Reading side chain edits in a minibinder against a DUF6389 family protein

The surface covered by this binder belongs to a DUF6389 family protein from Gammaproteobacteria, and it has two neighboring parts. One is a helical stretch that displays leucine, histidine, asparagine, lysine and glutamate. The other is a set of strands and loops offering aromatic rings, small polar groups and exposed backbone. The binder, a 63-residue minibinder, lays its third helix across both parts, while its first helix meets the helical stretch.

Target sequence: MNFEEELSSELVKHSESMASSLKALFANIPKNTREIHIEVFASQDGDGMFSVYVSLDGPDLHVLNKAIERYASLFEPKYVDSTITPYIPTVDPFDVDFEVNDVVVDSVANWINSIWERPKVLDSNIPVIVLGHDSFGTVTPLELG

Starting binder sequence: LRNGGKRLTFDHLDALFEKAGMNPEARLAELLWYLKNEADDPYDEHIIRIYIRYLRQAIRDAQ

Folding the sequences together gives this model.
Amino acid sequence: MNFEEELSSELVKHSESMASSLKALFANIPKNTREIHIEVFASQDGDGMFSVYVSLDGPDLHVLNKAIERYASLFEPKYVDSTITPYIPTVDPFDVDFEVNDVVVDSVANWINSIWERPKVLDSNIPVIVLGHDSFGTVTPLELG
Amino acid sequence: LRNGGKRLTFDHLDALFEKAGMNPEARLAELLWYLKNEADDPYDEHIIRIYIRYLRQAIRDAQ
């Protein structure tokens, strides 16, 4: 199984956790929010590690983003005693001949899109956009329905 | 800017800069320097980038 297939397979295993994190976040979005950004931070090392964080655009950015601060980390694999939790596959960046960070961002964006159900509490006119940090990704910016 | 091994928060940044008596322009310069030279945690970078957007908005609004 190649890296892209392995990553996609592992992400699916975390779908319930991601859906729960999204639900908690969207229950706390302030009414005057103009746009919601879900940003995939692919590691600068290019090893397949990444994190998913949320920011809000709108008036008074400090107030908006403080309101969701405790909910803004949607998915954050970390090394815990030599293991990665929640688990995702990694690569040796010196042993690959493909754009690891583009694969990561696209796989995560497609995964989030596949589980996305627009919350009833969210105004249908507020865009929710998945982005790759530093413009990584070939399918991003991806507007969720 | 470090928060004793804990993640940065908006309240920590506010308190730090208030104690130092820094105006928005000075805060912006400090955060840009930190991102370039010191930041190594993606969550802290995320928080700092939002705070920078806030500072730029506040500076524009004051003009």

Every structure and binding outcome here is a prediction drawn from a modeled interface, not a measurement. Each step makes one edit to the running best, which at first is the starting binder, and compares the result with it.

The first step is F10->Y, in the binder's first helix. The model suggests that this edit leaves affinity for the target higher than before. The phenylalanine rests against target N65, K66 and E69, with a backbone hydrogen bond to E69. Tyrosine keeps all of this and also reaches target H62, while binder D14 gains a salt bridge to target K66. A ring tipped with a hydroxyl plausibly suits such polar surroundings, since it extends the side chain without giving up its flat face. Y10 is carried forward.

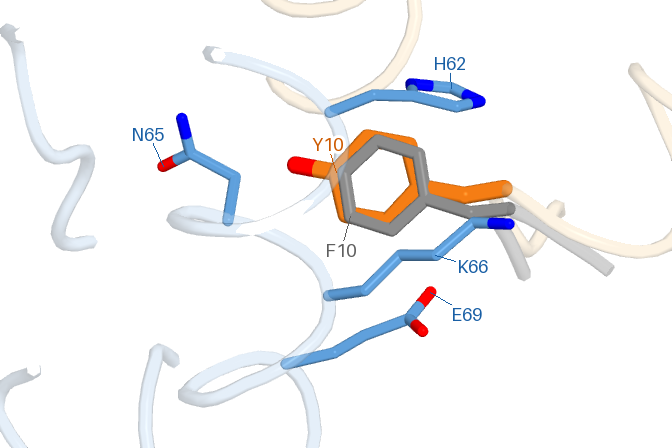
F10->Y beside target H62, N65, K66 and E69, with the old side chain in gray, the new one in orange and target residues in blue. Here and below, any dashes link polar atoms that lie close in one sampled model; the text counts only contacts that most of the models share.

Next door in the same helix comes D11->Q. As long as this edit is included, the binder is expected to underperform the running best by a wide margin. The aspartate forms a salt bridge with target K66, whereas the neutral glutamine finds no lasting partner. Binder D14 also stops leaning on target H62. The negative charge appears to matter here, and a side chain that is merely polar does not replace it. D11 stays.

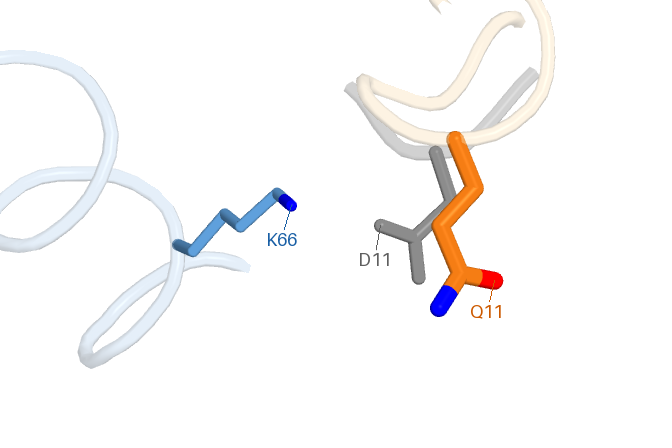
D11->Q shown with target K66.

If the binder is given L8->K, in the loop before the first helix, it will likely bind the target much worse. The leucine only grazes target E69, and with lysine the model cannot place the binder reliably. A lysine near a glutamate might look attractive on paper, but proximity alone does not make a salt bridge. The leucine's faint contact does not explain so large a drop. L8 is kept.

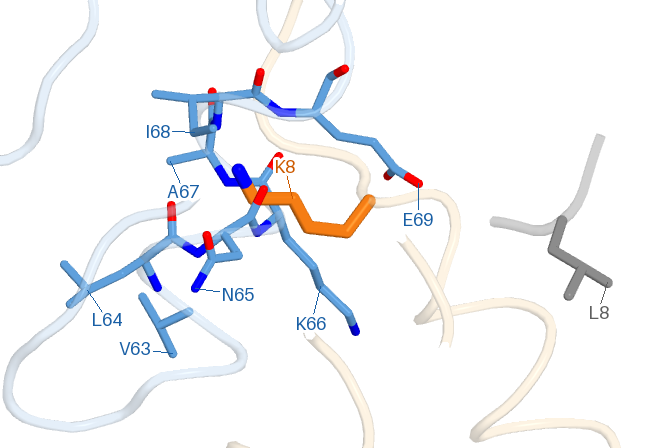
L8->K laid onto the earlier design's pose, alongside target residues V63 through E69.

With E45->L, in the third helix, the predicted association with the target seems to deteriorate sharply. The glutamate hydrogen bonds to target H133. Leucine cannot make that bond and only brushes target F41, and the salt bridge between binder D14 and target K66 disappears too. The edit apparently gives up a polar interaction without burying enough hydrophobic surface in return, and it is set aside.

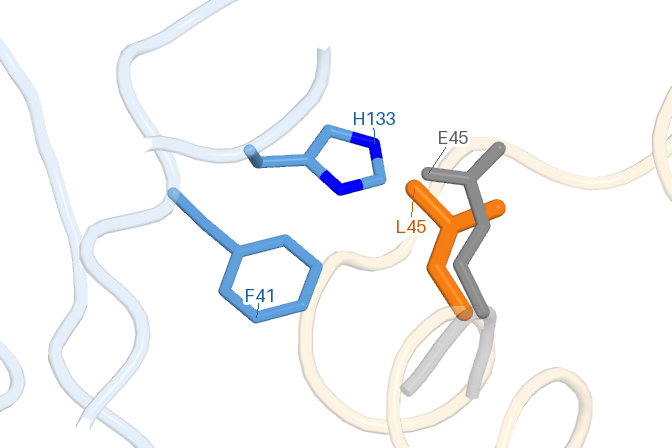
E45->L shown with target F41 and H133.

Further along the third helix, the model suggests that I50->V raises affinity for the target. Isoleucine sits against target S55 and N65, while valine, shorter by one carbon, retains only N65. Other binder residues gain, however: E45 now meets target F41, and R53 hydrogen bonds to target S55. The smaller side chain may let the helix settle differently, which is a reason to inspect the neighbors of any edited position. V50 joins Y10 in the running best.

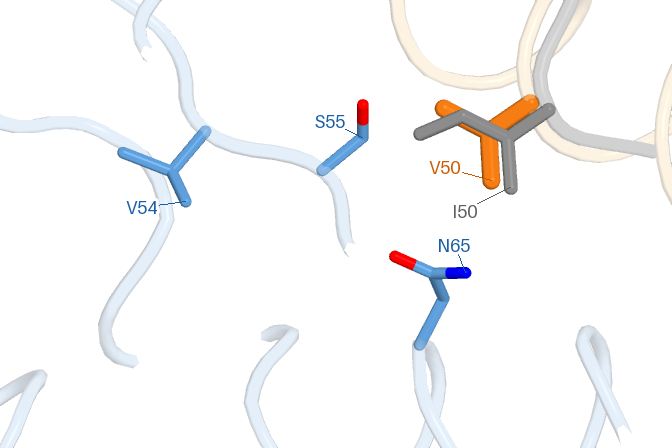
I50->V shown with target V54, S55 and N65.

One helical turn onward is Y54->D. As long as the binder carries it, predicted binding falls far short of the running best. The tyrosine lies against target H62, and the aspartate variant has no dependable bound arrangement from which to read new contacts. A likely reason is that the histidine is better served by a broad aromatic surface than by a short, charged group that is costly to take out of water. Y54 remains.

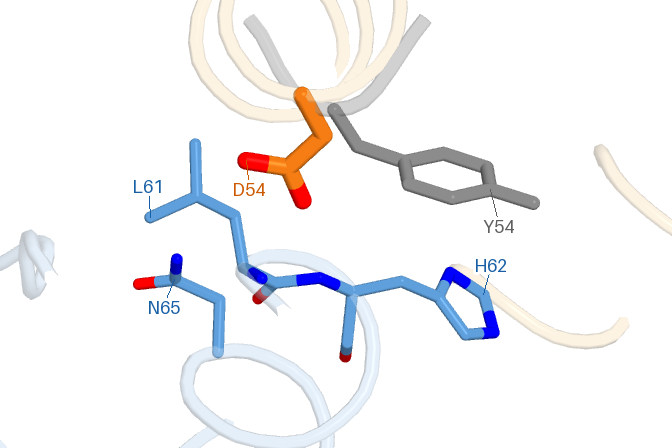
Y54->D shown with target L61, H62 and N65.

Given R53->I at the adjacent position, the binder will likely bind the target far more weakly, by the model's estimate. This arginine pairs with target D57 in the starting design, but in the running best it hydrogen bonds to target S55 and the backbone of L56. With isoleucine, the binder's placement becomes uncertain. A short, branched hydrocarbon has neither arginine's reach nor its hydrogen bond donors, which probably accounts for the loss. R53 is retained.

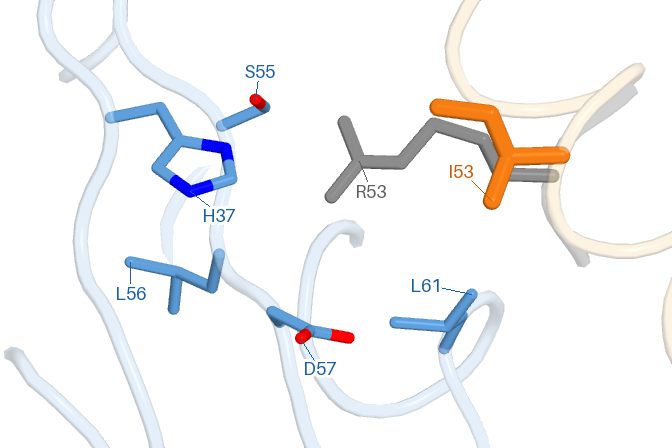
R53->I shown with target H37, S55, L56, D57 and L61.

With Q57->E, toward the end of the third helix, the modeled association seems to weaken greatly. Glutamine rests on target L61 and hydrogen bonds to the backbone at G58, P59 and L61. Glutamate keeps the contact with L61 but loses those bonds. The two side chains are almost the same shape, yet only the amide can donate hydrogen bonds to backbone carbonyls, so donor chemistry is probably what this spot needs. Q57 stays.

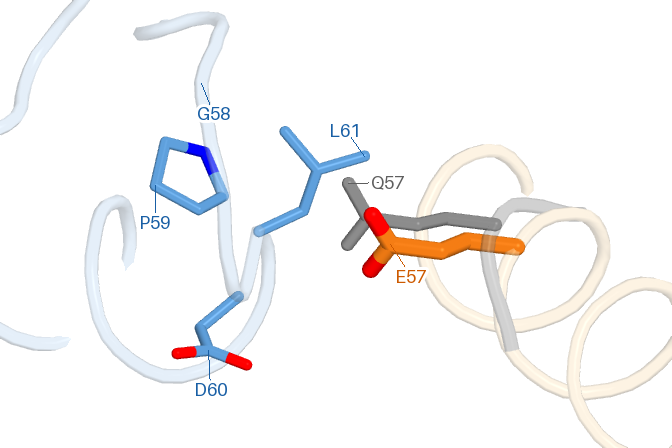
Q57->E shown with target G58, P59, D60 and L61.

Back in the middle of that helix, the model suggests that V50->S leaves affinity much lower than before. Valine fits against target N65, which serine scarcely reaches. Elsewhere, binder P42 gains contact with target Y53 and binder R49 with target F41, but binder E45 loses its hydrogen bond to target H133 and binder H46 comes away from F41. Taken together, isoleucine, valine and serine suggest that position 50 prefers a compact nonpolar group, with serine too small or too polar. V50 is kept.

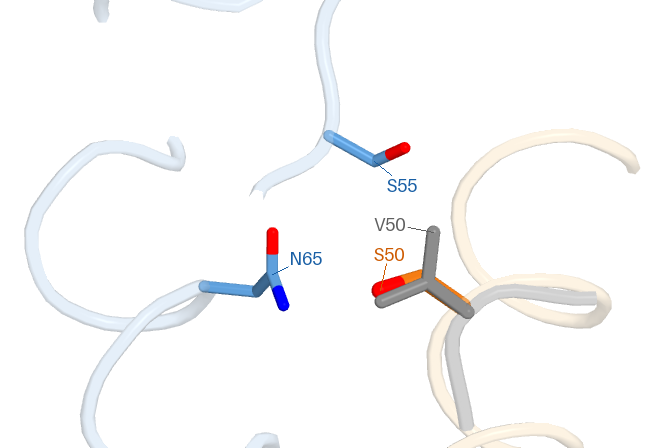
V50->S shown with target S55 and N65.

The next step is R53->F. As long as this edit is present, the binder is predicted to trail the running best badly. The ring cannot supply arginine's hydrogen bonds to target S55 and the L56 backbone, and no trustworthy complex emerges. Since both isoleucine and the larger phenylalanine fare poorly, hydrophobic bulk seems no substitute for a long, flexible side chain with a polar tip. R53 again remains.

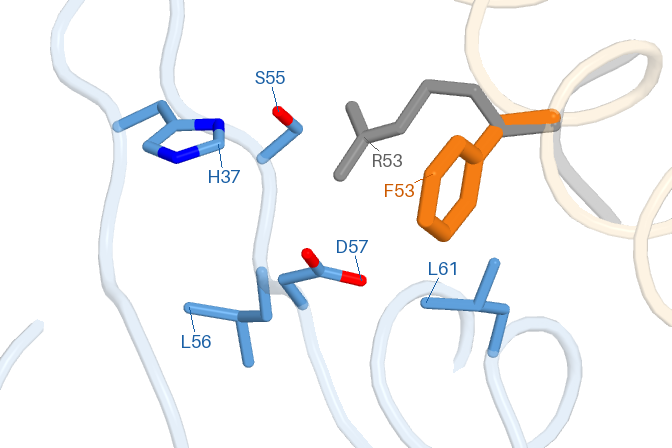
R53->F laid onto the earlier design's pose, with target H37, S55, L56, D57 and L61.

If the binder is given M22->G, in a loop away from the interface, it is expected to bind the target worse. Neither methionine nor glycine holds a persistent contact with the target, so the contacts offer no explanation. Glycine may loosen the loop or remove support within the binder's own fold, but that is conjecture. The edit is dropped.

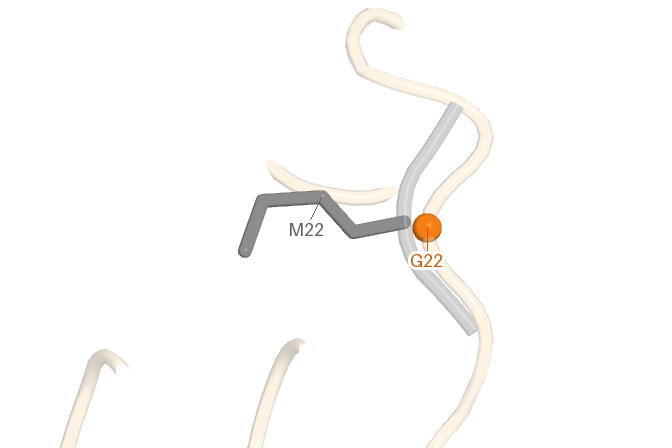
M22->G, with no target residue near enough to be drawn.

With I47->Y, in the third helix, the computed association seems to deteriorate severely. Isoleucine makes only glancing contact with target E69, while tyrosine both presses against it and hydrogen bonds to it. These added contacts do not explain the result. The large ring may be awkward to accommodate, or it may shield the glutamate from water at a cost. An extra hydrogen bond is therefore not enough to judge an edit by. I47 stays.

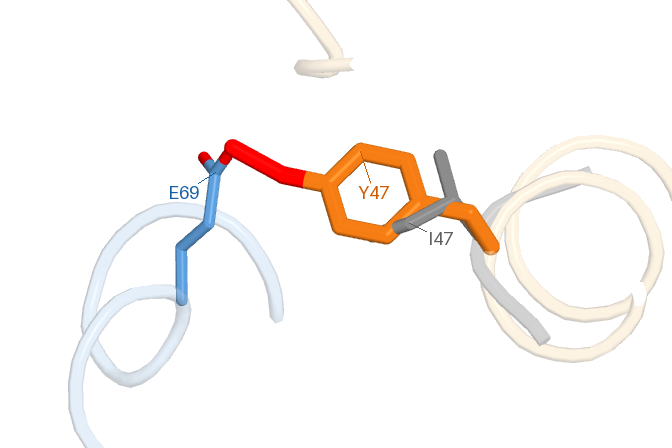
I47->Y shown with target E69.

Two residues along, R49->E reverses a charge. The model suggests that it leaves affinity higher than before. Arginine lies against target H133, and glutamate preserves that contact while adding a hydrogen bond to the histidine. It also brings a negative charge close to target E39. A carboxylate is a good acceptor for a histidine NH, and that benefit appears to outweigh the repulsion. E49 is carried forward with Y10 and V50.

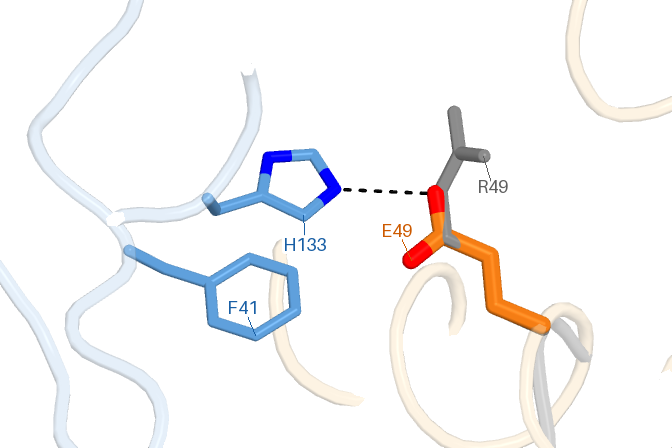
R49->E shown with target F41 and H133.

A turn earlier in the helix comes E45->Q. As long as it is included, the binder is predicted to track the running best closely. With binder E49 now bonded to target H133, E45 simply rests on target F41, and glutamine does the same. Charge seems dispensable here. The earlier leucine result hints that shape or polarity still matters, although that edit was made when position 45 held the bond to H133. The running best keeps E45.

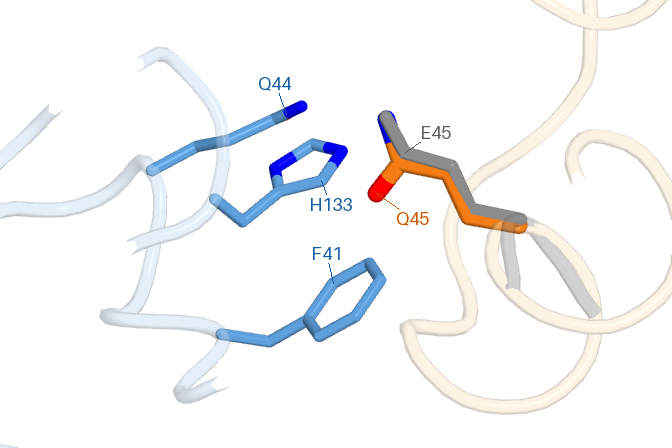
E45->Q shown with target F41, Q44 and H133.

If the binder is given Y43->E, near the start of the third helix, the prediction is that it will bind much worse. Tyrosine sits against target Y53 and makes a backbone hydrogen bond to it. Glutamate maintains both interactions but places its charge near target E76. Repulsion is a plausible cause, perhaps along with the loss of the ring. Unlike the glutamate at binder position 49, this one gains no new hydrogen bond to offset an acidic neighbor. Y43 is retained.

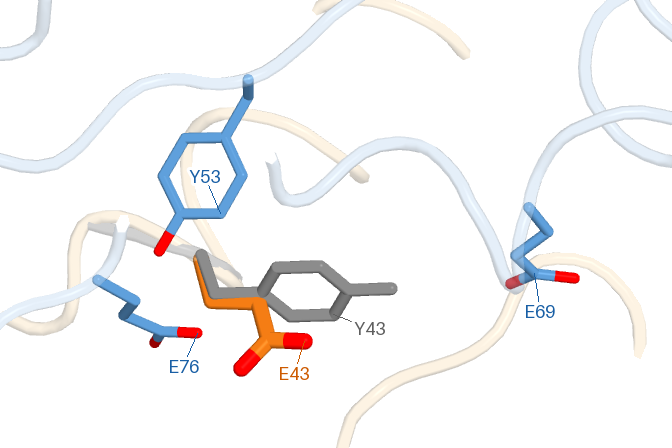
Y43->E shown with target Y53, E69 and E76.

With H46->L, where the third helix crosses the target's strands, the predicted association seems to fall off steeply. Histidine nestles among target F41, Y53, V54 and S55 and hydrogen bonds to the V54 backbone. Leucine touches only F41 and Y53. Binder D14 also loses its salt bridge to target K66, and binder Y43 its backbone hydrogen bond to target Y53. The site appears to need a flat ring that can both fit beside aromatic residues and bond to a strand. H46 stays.

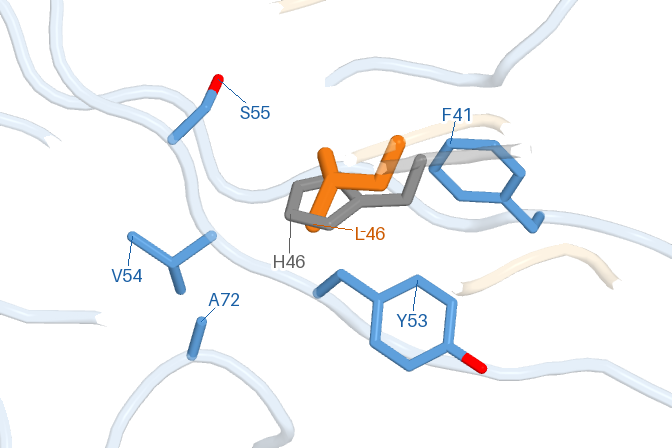
H46->L shown with target F41, Y53, V54, S55 and A72.

The best design of the series carries F10->Y + I50->V + R49->E. It is predicted to bind far better than the starting binder, and its interface is modeled with confidence.

Final binder sequence: LRNGGKRLTYDHLDALFEKAGMNPEARLAELLWYLKNEADDPYDEHIIEVYIRYLRQAIRDAQ

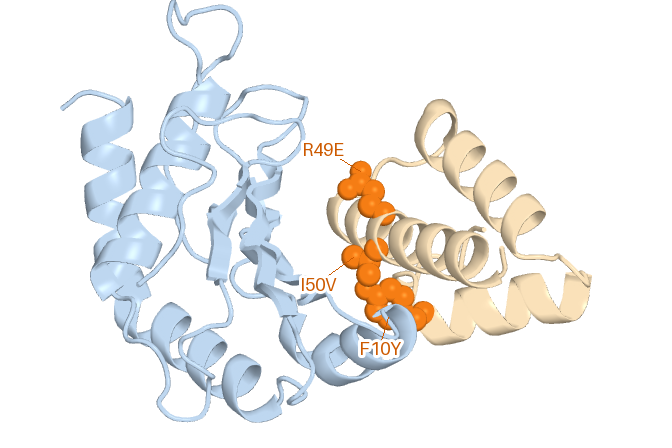
The whole final complex, with the target in pale blue, the binder in pale orange and the side chains that differ from the start as orange spheres.

Against the target's helical stretch, the predictions favor aromatic and acidic side chains. Binder Y10, Y51 and Y54 gather around target H62, binder D11 and D14 pair with target K66, and a compact valine at binder position 50 meets target N65. Across the strands and loops, they favor side chains that hydrogen bond to exposed backbone: binder H46 to target V54, binder R53 to target L56, and binder Q57 to target G58 and L61. They also favor tyrosine at binder position 43 against target Y53 and glutamate at position 49 beside target H133, while position 45 accepts either glutamate or glutamine.

The predictions argue against hydrophobic replacements at binder positions 45, 46 and 53, acidic ones at 43, 54 and 57, and removing the charge at 11. They also disfavor serine at 50 and tyrosine at 47, and they prefer binder L8 to lysine and M22 to glycine, even though those loop residues have little or no contact with the target.